A Helical Minibinder Against an Esterase

The target was an esterase, an enzyme that hydrolyses ester bonds, and the binder was a helical protein of 75 residues.

Target sequence, which may cover only one domain of the enzyme: MSKTLMDSLGIELLEMTEDKVVATMPVDERTHQPFGFLHGGASVALAETVASVGSYNLIDQEKCICFGLEINANHIRSKQDGIVTAIGTPIHRGQSTMVWDIRIIDENDELLCISRCTVAIKEKREK

Starting binder sequence: MDEVLELLRRGYPPRWFRALARLLERLREMARSPDPAARREAVRQYRRVATIAVRLTGDEERARRALRRFEREAQ

This is the structural model for those sequences.
């Protein structure tokens, strides 16, 4: 199977339900920024992955596709090693958009990042 | 192959298979835990994943059989 960004960053799914997605990501050379701390962009990639998986699980995959429309993040605390956990829950489930709340925490449940991701929902072309 | 995994494979893009397989493998490990709470949690999560598989494929019978088998193995 082809590698994806999930593979490159070491992202793994931990839980997947209709209203929650939980995933982990290592803090190491795959995800470090130049000074040896977890890269904020890696955290954003993790958050968007969680929102994308969750949205795909909630749309009608036969008729619709979904794409990330906007993501924002506030990086609260740094981390040099170990594992981070992202917990995504939907806060809005509309016909054209979904909005996800994503919290990224360390092994002690300390907040590292809070993110909001808007996912657009579009109908597939009819052919 | 896990029957729920096979159903998920029908409904998800091929590139997601590794992540889905790892998720289900972890649930089976939890189901074998000596801790009864962990076994119950594994069943709860497997049922939720099976529900997603039914939504994606429409194959209720296979998903229900797989869930019943998983529940028996977790006892």
């Amino acid at each position: 199977m082809s590698k994806t960004l999930m593979d490159s960053l070491g992202i793994e799914l931990l839980e997947m339900t209709e209203d929650k997605v939980v995933a982990t990501m290592p803090v190491d050379e795959r995800t470090h920024q130049p000074f040896g701390f977890l890269h904020g962009g890696a955290s954003v990639a993790l958050a968007e992955t969680v929102a994308s998986v969750g949205s795909y699980n909630l749309i009608d995959q036969e008729k619709c596709i979904c794409f990330g429309l906007e993501i924002n993040a506030n990086h609260i605390r740094s981390k040099q090693d170990g594992i981070v956990t992202a917990i995504g829950t939907p806060i809005h489930r509309g016909q054209s958009t979904m909005v996800w709340d994503i919290r990224i925490i360390d092994e002690n449940d300390e907040l590292l990042c809070i993110s909001r991701c808007t996912v657009a929902i579009k109908e597939k072309r009819e052919k | 192959m896990d029957e729920v995994l096979e159903l998920l494979r029908r409904g998800y893009p091929p590139r997601w298979f590794r992540a889905l397989a790892r998720l289900l493998e972890r649930l089976r490990e939890m189901a074998r835990s000596p801790d009864p709470a962990a076994r119950r949690e594994a069943v709860r999560q497997y049922r939720r994943v099976a529900t997603i598989a039914v939504r994606l494929t429409g194959d209720e019978e296979r998903a229900r059989r797989a869930l019943r088998r998983f529940e028996r193995e977790a006892q």

The site on the target combined the N-terminal segment, a largely extended stretch from E12 to E18, and a helix bearing S52, V53, Y56, N57 and L58, with Q61 in the loop beyond. The binder met this surface with its second and third helices and the loop leading into the second.

All structures and binding outcomes described here were computed, and none was measured. Each variant was made from, and compared with, the best design up to that point, called the working design.

Variant 1. Q45F and T51S changed two residues of the binder's third helix, where Q45 had grazed target L14 and E15, and T51 had grazed target E18. With the pair, the predicted affinity of the binder for the target fell sharply. The variant could not be placed on the target with confidence, so its contacts were unknown. A bulky ring may have been a poor replacement for the polar glutamine, but the effects of the two mutations could not be separated.

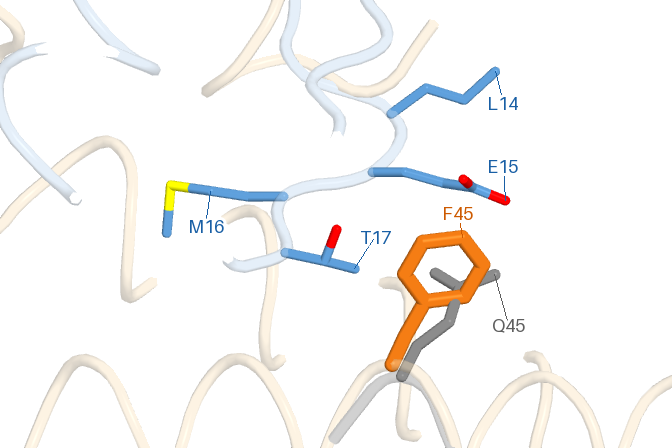
Q45F overlaid on the working design's pose near target L14, E15, M16 and T17, with the old side chain in gray, the new one in orange and target residues in blue. Dashes in these pictures mark polar contacts in a single prediction; the description keeps to bonds found in a majority of the models.

Variant 2. V49L lengthened a third-helix side chain that had only brushed target M16. The variant's affinity was estimated to be lower than that of the working design. No reliable model of the complex emerged. Leucine preserved the hydrophobic character of the position, so its greater size or different branching was the more likely difficulty.

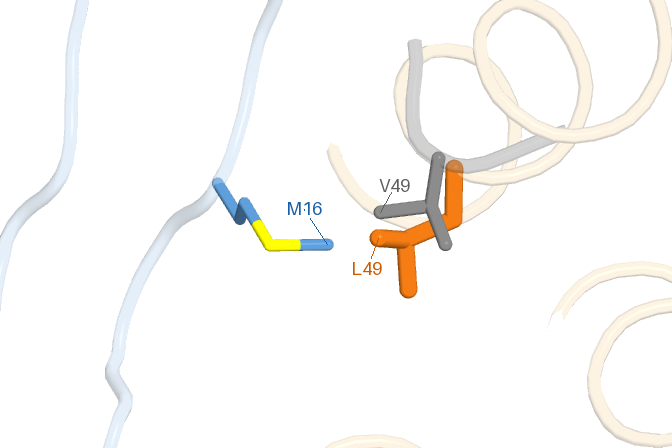
V49L on the binder, beside target M16.

Variant 3. W16F and L23R altered the second helix, where W16 had rested against target V53 and Y56, and L23 against target L14 and M16. The complex was predicted to hold together far less tightly than that of the working design. Its geometry was uncertain. The smaller ring may have covered less of the target helix, and arginine may have brought a charge against nonpolar side chains; either or both could have contributed.

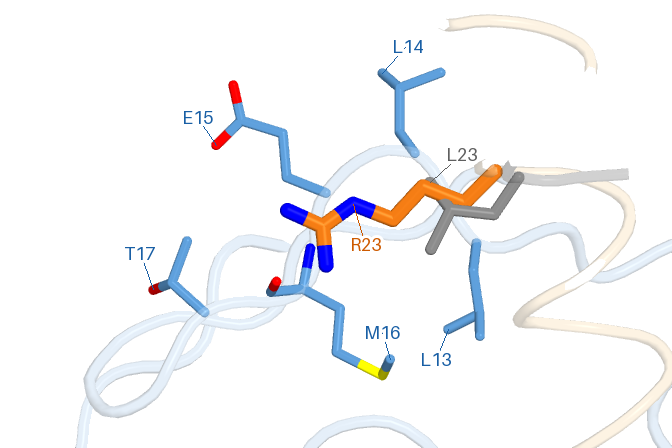
L23R overlaid on the working design's pose, with target L13, L14, E15, M16 and T17.

Variant 4. R26L replaced a second-helix arginine that had formed a salt bridge with target E12 and a hydrogen bond to the backbone of target L13. The mutation yielded a binder expected to grip the target much less firmly. No trustworthy bound structure was obtained. A leucine side chain could have made neither polar interaction, which plausibly accounted for the loss.

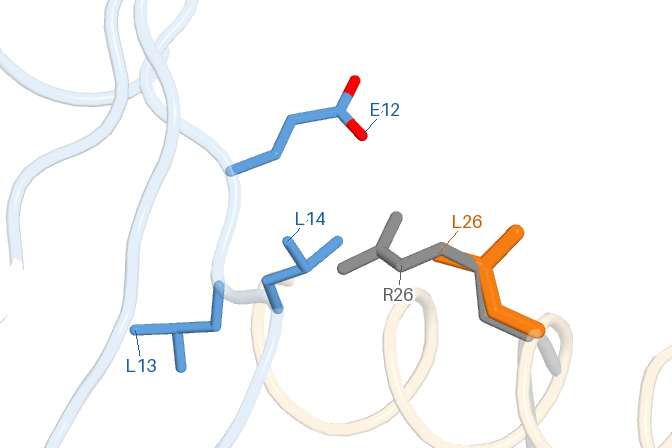
R26L overlaid on the working design's pose, with target E12, L13 and L14.

Variant 5. F17W enlarged a binder residue that had lain against target M1, while L23V shortened the leucine that had met target L14 and M16. With these two second-helix mutations, the computed affinity fell. The binding arrangement was left unresolved. Valine's shorter reach and lower helix propensity offered one explanation and the bulk of tryptophan another. As in variant 3, the change at position 23 was not tested alone.

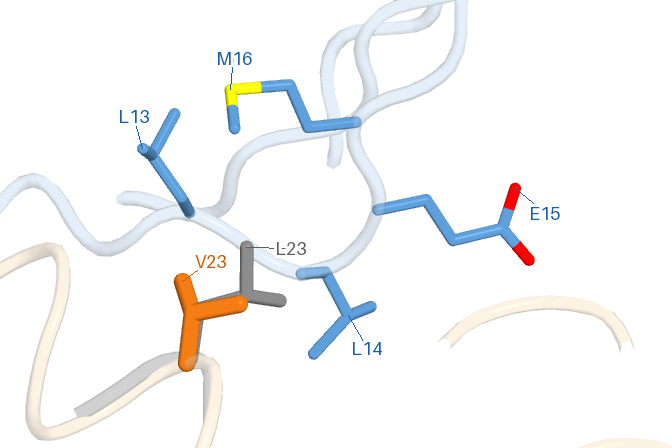
L23V overlaid on the working design's pose, with target L13, L14, E15 and M16.

Variant 6. L56D put an acidic residue in the third helix, where leucine had leaned on target Q61. The affinity of this variant was estimated to be below that of the working design. Its contacts could not be assigned. A carboxylate may have been costly to strip of water at this position, or may have been repelled by nearby target E62.

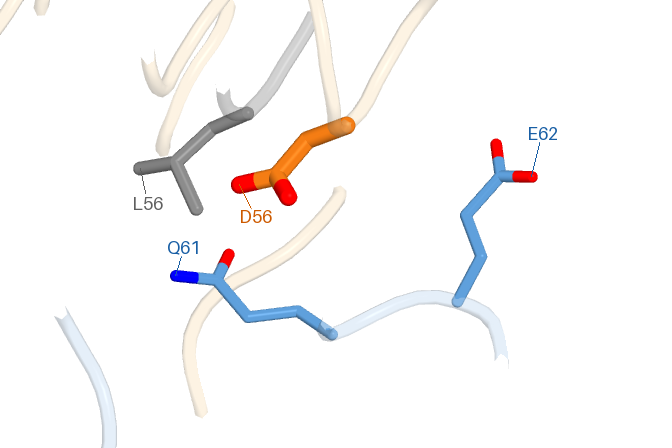
L56D on the binder, with target Q61 and E62.

Variant 7. I52Y introduced an aromatic ring in the third helix, where isoleucine had fitted against target M16 and T17. The variant was predicted to bind less tightly than the working design. Modelling gave it no dependable position on the target. The space between the target's strand and helix probably suited a compact aliphatic group better than a long, rigid phenol.

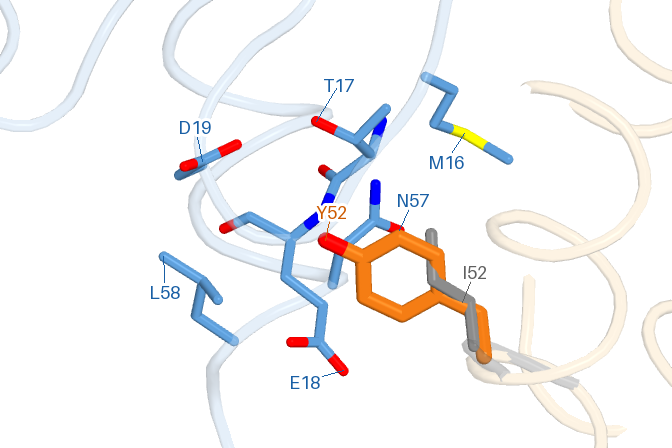
I52Y overlaid on the working design's pose, with target M16, T17, E18, D19, N57 and L58.

Variant 8. Q45V changed only the binder glutamine that had made glancing contact with target L14 and E15. It produced a binder whose modelled grip was far weaker than that of the working design. The complex was poorly defined, and such light original contacts did not explain so large an effect. Together with variant 1, the result suggested that the position favored a polar residue, or one better suited to a helix than valine or phenylalanine.

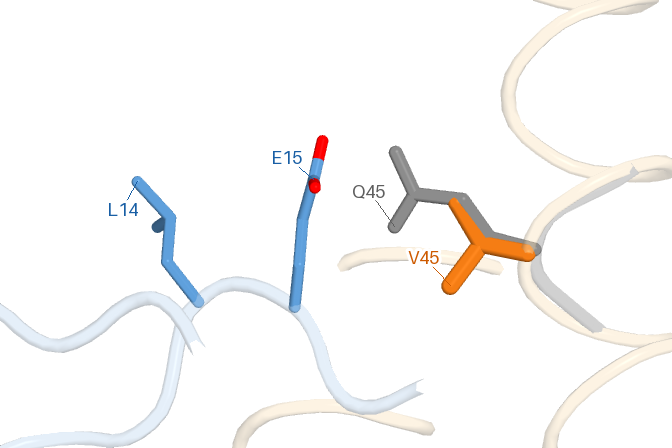
Q45V overlaid on the working design's pose, with target L14 and E15.

Variant 9. W16V removed the binder's indole ring that had covered target V53 and Y56. With this mutation, the predicted affinity declined. No well-defined complex was found. Valine was presumably too small to span the same surface, a reading consistent with variant 3, which had also reduced the size of this residue.

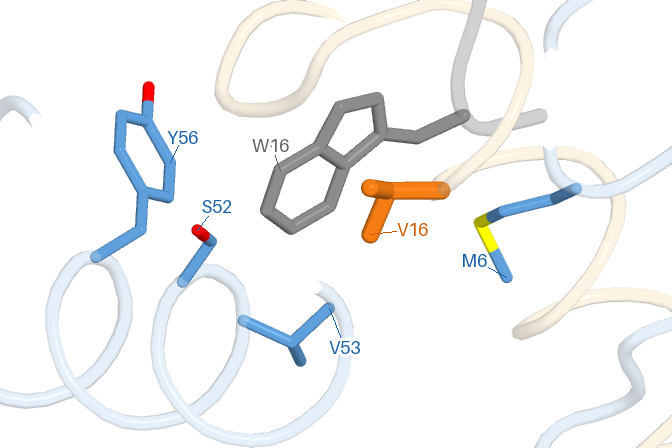
W16V overlaid on the working design's pose, with target M6, S52, V53 and Y56.

Variant 10. R55L replaced a third-helix arginine that had lain along target L58 and hydrogen-bonded to the backbone of target N57, L58 and I59. The estimated affinity was lower than that of the working design. The new contacts remained uncertain. Backbone carbonyls at the end of a helix often need hydrogen-bond donors, and leucine's inability to supply them was the probable cause.

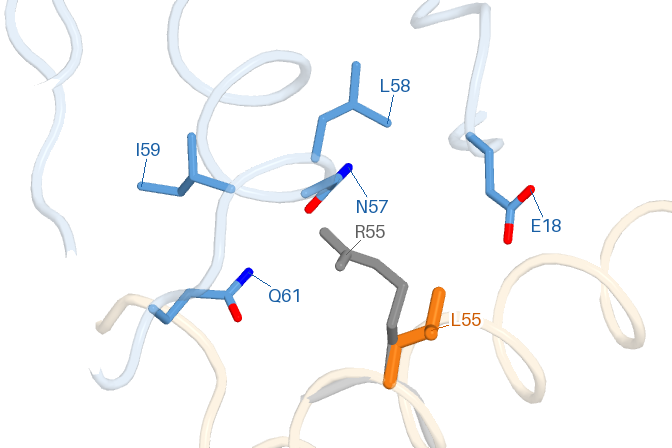
R55L overlaid on the working design's pose, with target E18, N57, L58, I59 and Q61.

Variant 11. R15V placed a small nonpolar residue early in the second helix, where arginine had touched target S2 and T4. The complex was predicted to be much tighter, and this variant became the working design. V15 sat against target T4 and M6, while binder W16 gained contact with target S52 and binder T51 settled against target E18. Binder P13 lost contact with target Y56, binder L23 lost target M16, and binder R26 gave up its salt bridge to target E12. A compact hydrophobic group apparently suited the threonine and methionine well enough to outweigh these losses. The result also hinted that the salt bridge was not all that R26L had sacrificed in variant 4.

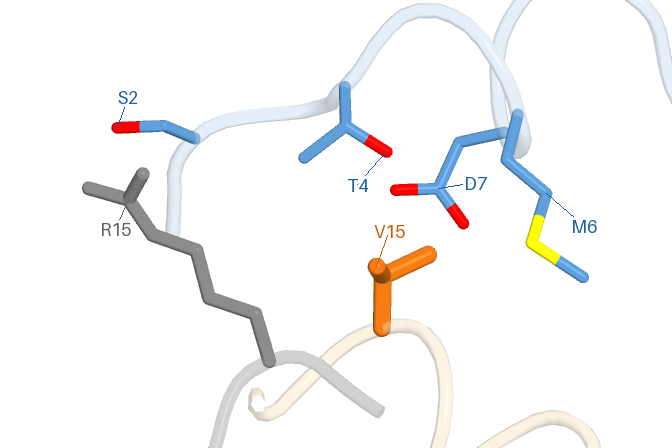
R15V on the binder, with target S2, T4, M6 and D7.

Variant 12. R55Y was made in the design now carrying V15. There, binder R55 had contacted target L58 and donated hydrogen bonds to the backbone of target N57 and L58, while lying near the like charge of target R93. The mutation yielded a binder predicted to hold the target far less firmly. Its placement could not be established. As with leucine in variant 10, the loss of arginine's backbone hydrogen bonds seemed to matter more than any relief of charge repulsion.

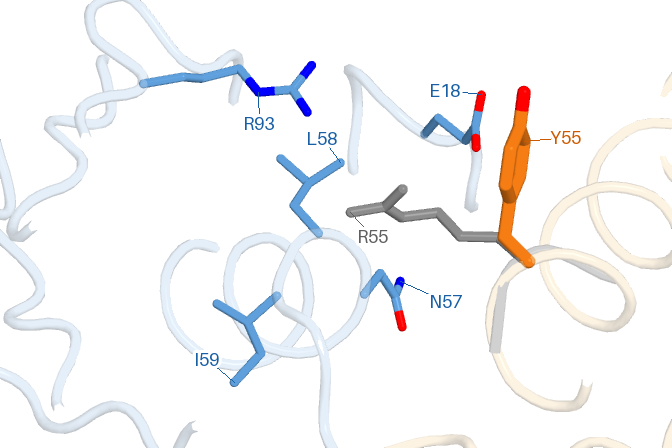
R55Y overlaid on the working design's pose, with target E18, N57, L58, I59 and R93.

Variant 13. V49L was tried again, this time alongside V15, in a design where binder V49 still only skimmed target M16. With the mutation, the computed affinity dropped steeply. Once more, no reliable bound structure resulted. Losses in both backgrounds suggested little room for leucine, whether at the interface or within the binder's own fold, although the contacts did not reveal the cause.

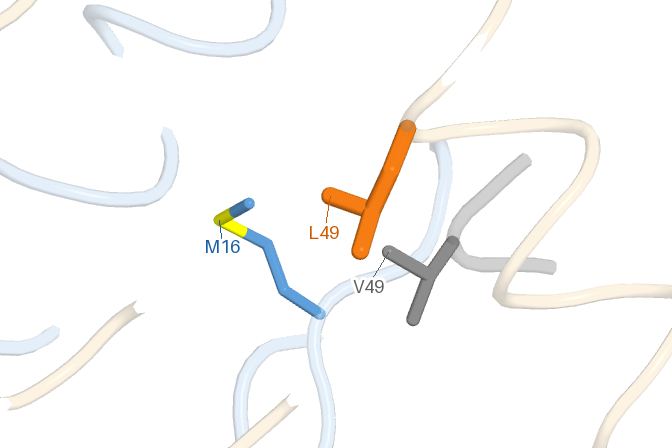
V49L on the binder, shown with target M16.

Variant 14. L56A trimmed the third-helix leucine that had rested on target Q61. The variant's affinity was estimated to be higher than that of the working design, and the mutation was carried forward with R15V. A56 scarcely reached Q61, but binder Y12 now both lay against that residue and hydrogen-bonded to it. The small side chain may have made room for this pairing without introducing the charge that aspartate had brought in variant 6.

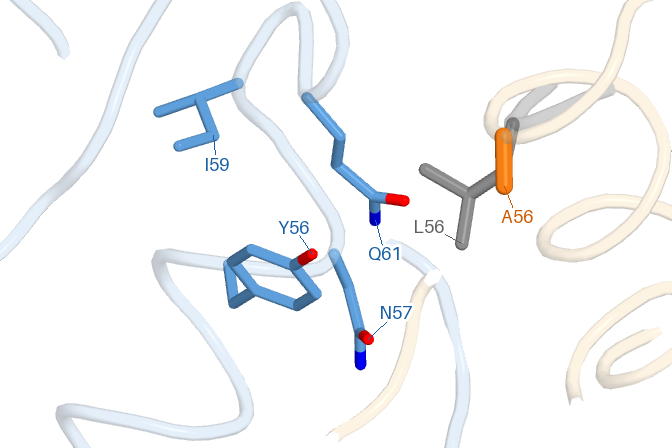
L56A on the binder, with target Y56, N57, I59 and Q61.

Variant 15. L8F changed a residue of the binder's first helix that had made no consistent contact with the target. The complex was computed to be tighter than that of the working design, and F8 was retained. The ring reached target M16, while binder L20 lost a contact with target L13. Aromatic rings often associate favorably with methionine, and the longer reach of phenylalanine probably brought the first helix into the interface.

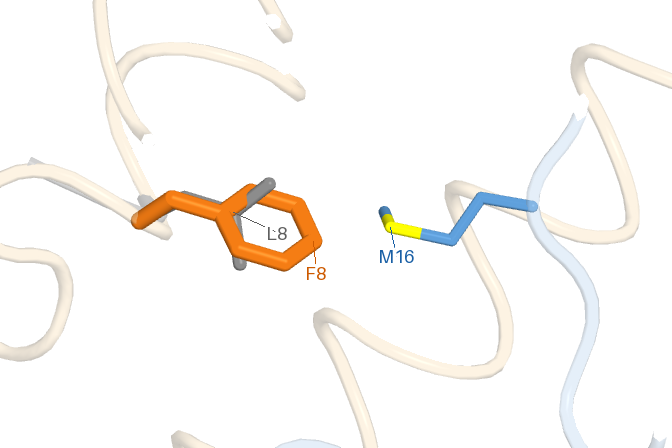
L8F on the binder, beside target M16.

Variant 16. F17V and R48Q were introduced together. Binder F17, in the second helix, by then had no persistent target contact, and R48, in the third, had lain against target T17. The pair yielded a binder expected to grip the target more firmly, and both mutations were kept. V17 likewise made no lasting contact, and Q48 still met T17. Elsewhere, binder W16 gained target M6, binder R18 gained target M1, and binder L20 recovered target L13. A small adjustment in the seating of the second helix may have been responsible, but neither mutation could be credited alone.

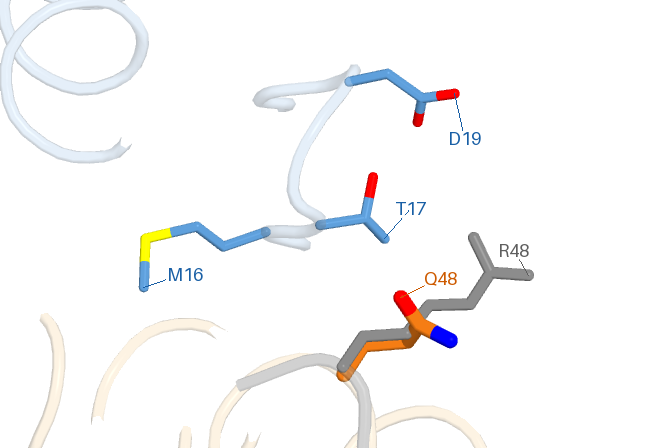
R48Q on the binder, with target M16, T17 and D19.

The best design overall was variant 16, which carried L8F, R15V, F17V, R48Q and L56A. Its interface was modelled with confidence, and its predicted binding was far stronger than that of the starting design.

Final binder sequence: MDEVLELFRRGYPPVWVRALARLLERLREMARSPDPAARREAVRQYRQVATIAVRATGDEERARRALRRFEREAQ

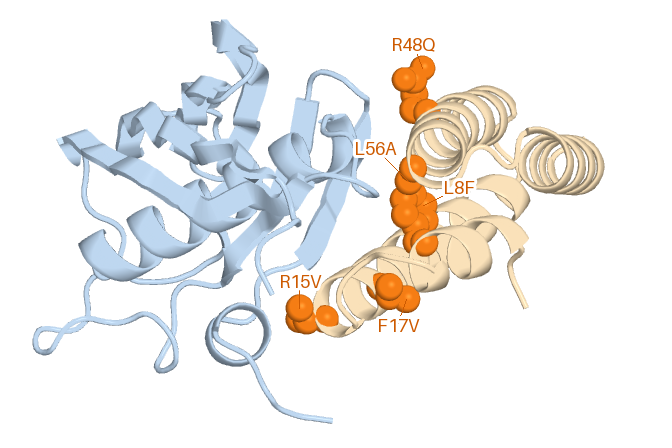
The whole final complex, with the target in pale blue, the binder in pale orange and the side chains that differ from the start as orange spheres.

Against this target, the predictions favored hydrophobic side chains matched in size to each part of the site. On the binder, these were a small valine at 15 against target T4 and M6, a broad tryptophan at 16 across target M6, S52, V53 and Y56, and a phenylalanine at 8 reaching target M16. Aliphatic residues at binder positions 19, 20, 23 and 52 covered the target's strand, with isoleucine preferred to tyrosine at 52.

Around this core, the predictions favored hydrogen bonds to the target's backbone, supplied by binder R26 and R55. Binder G11 and Y12 added polar contacts with target Y56, N57 and Q61, the last apparently helped by a small, neutral residue at binder position 56. Valine at 17 and glutamine at 48 were supported only as a pair. The binder changes to avoid, by the same predictions, were replacing R26 or R55 with hydrophobic side chains, shrinking W16, enlarging V49 or I52, placing an acid at 56, and exchanging Q45 for a nonpolar residue. Positions 45 and 49 appeared sensitive even though they hardly touched the target.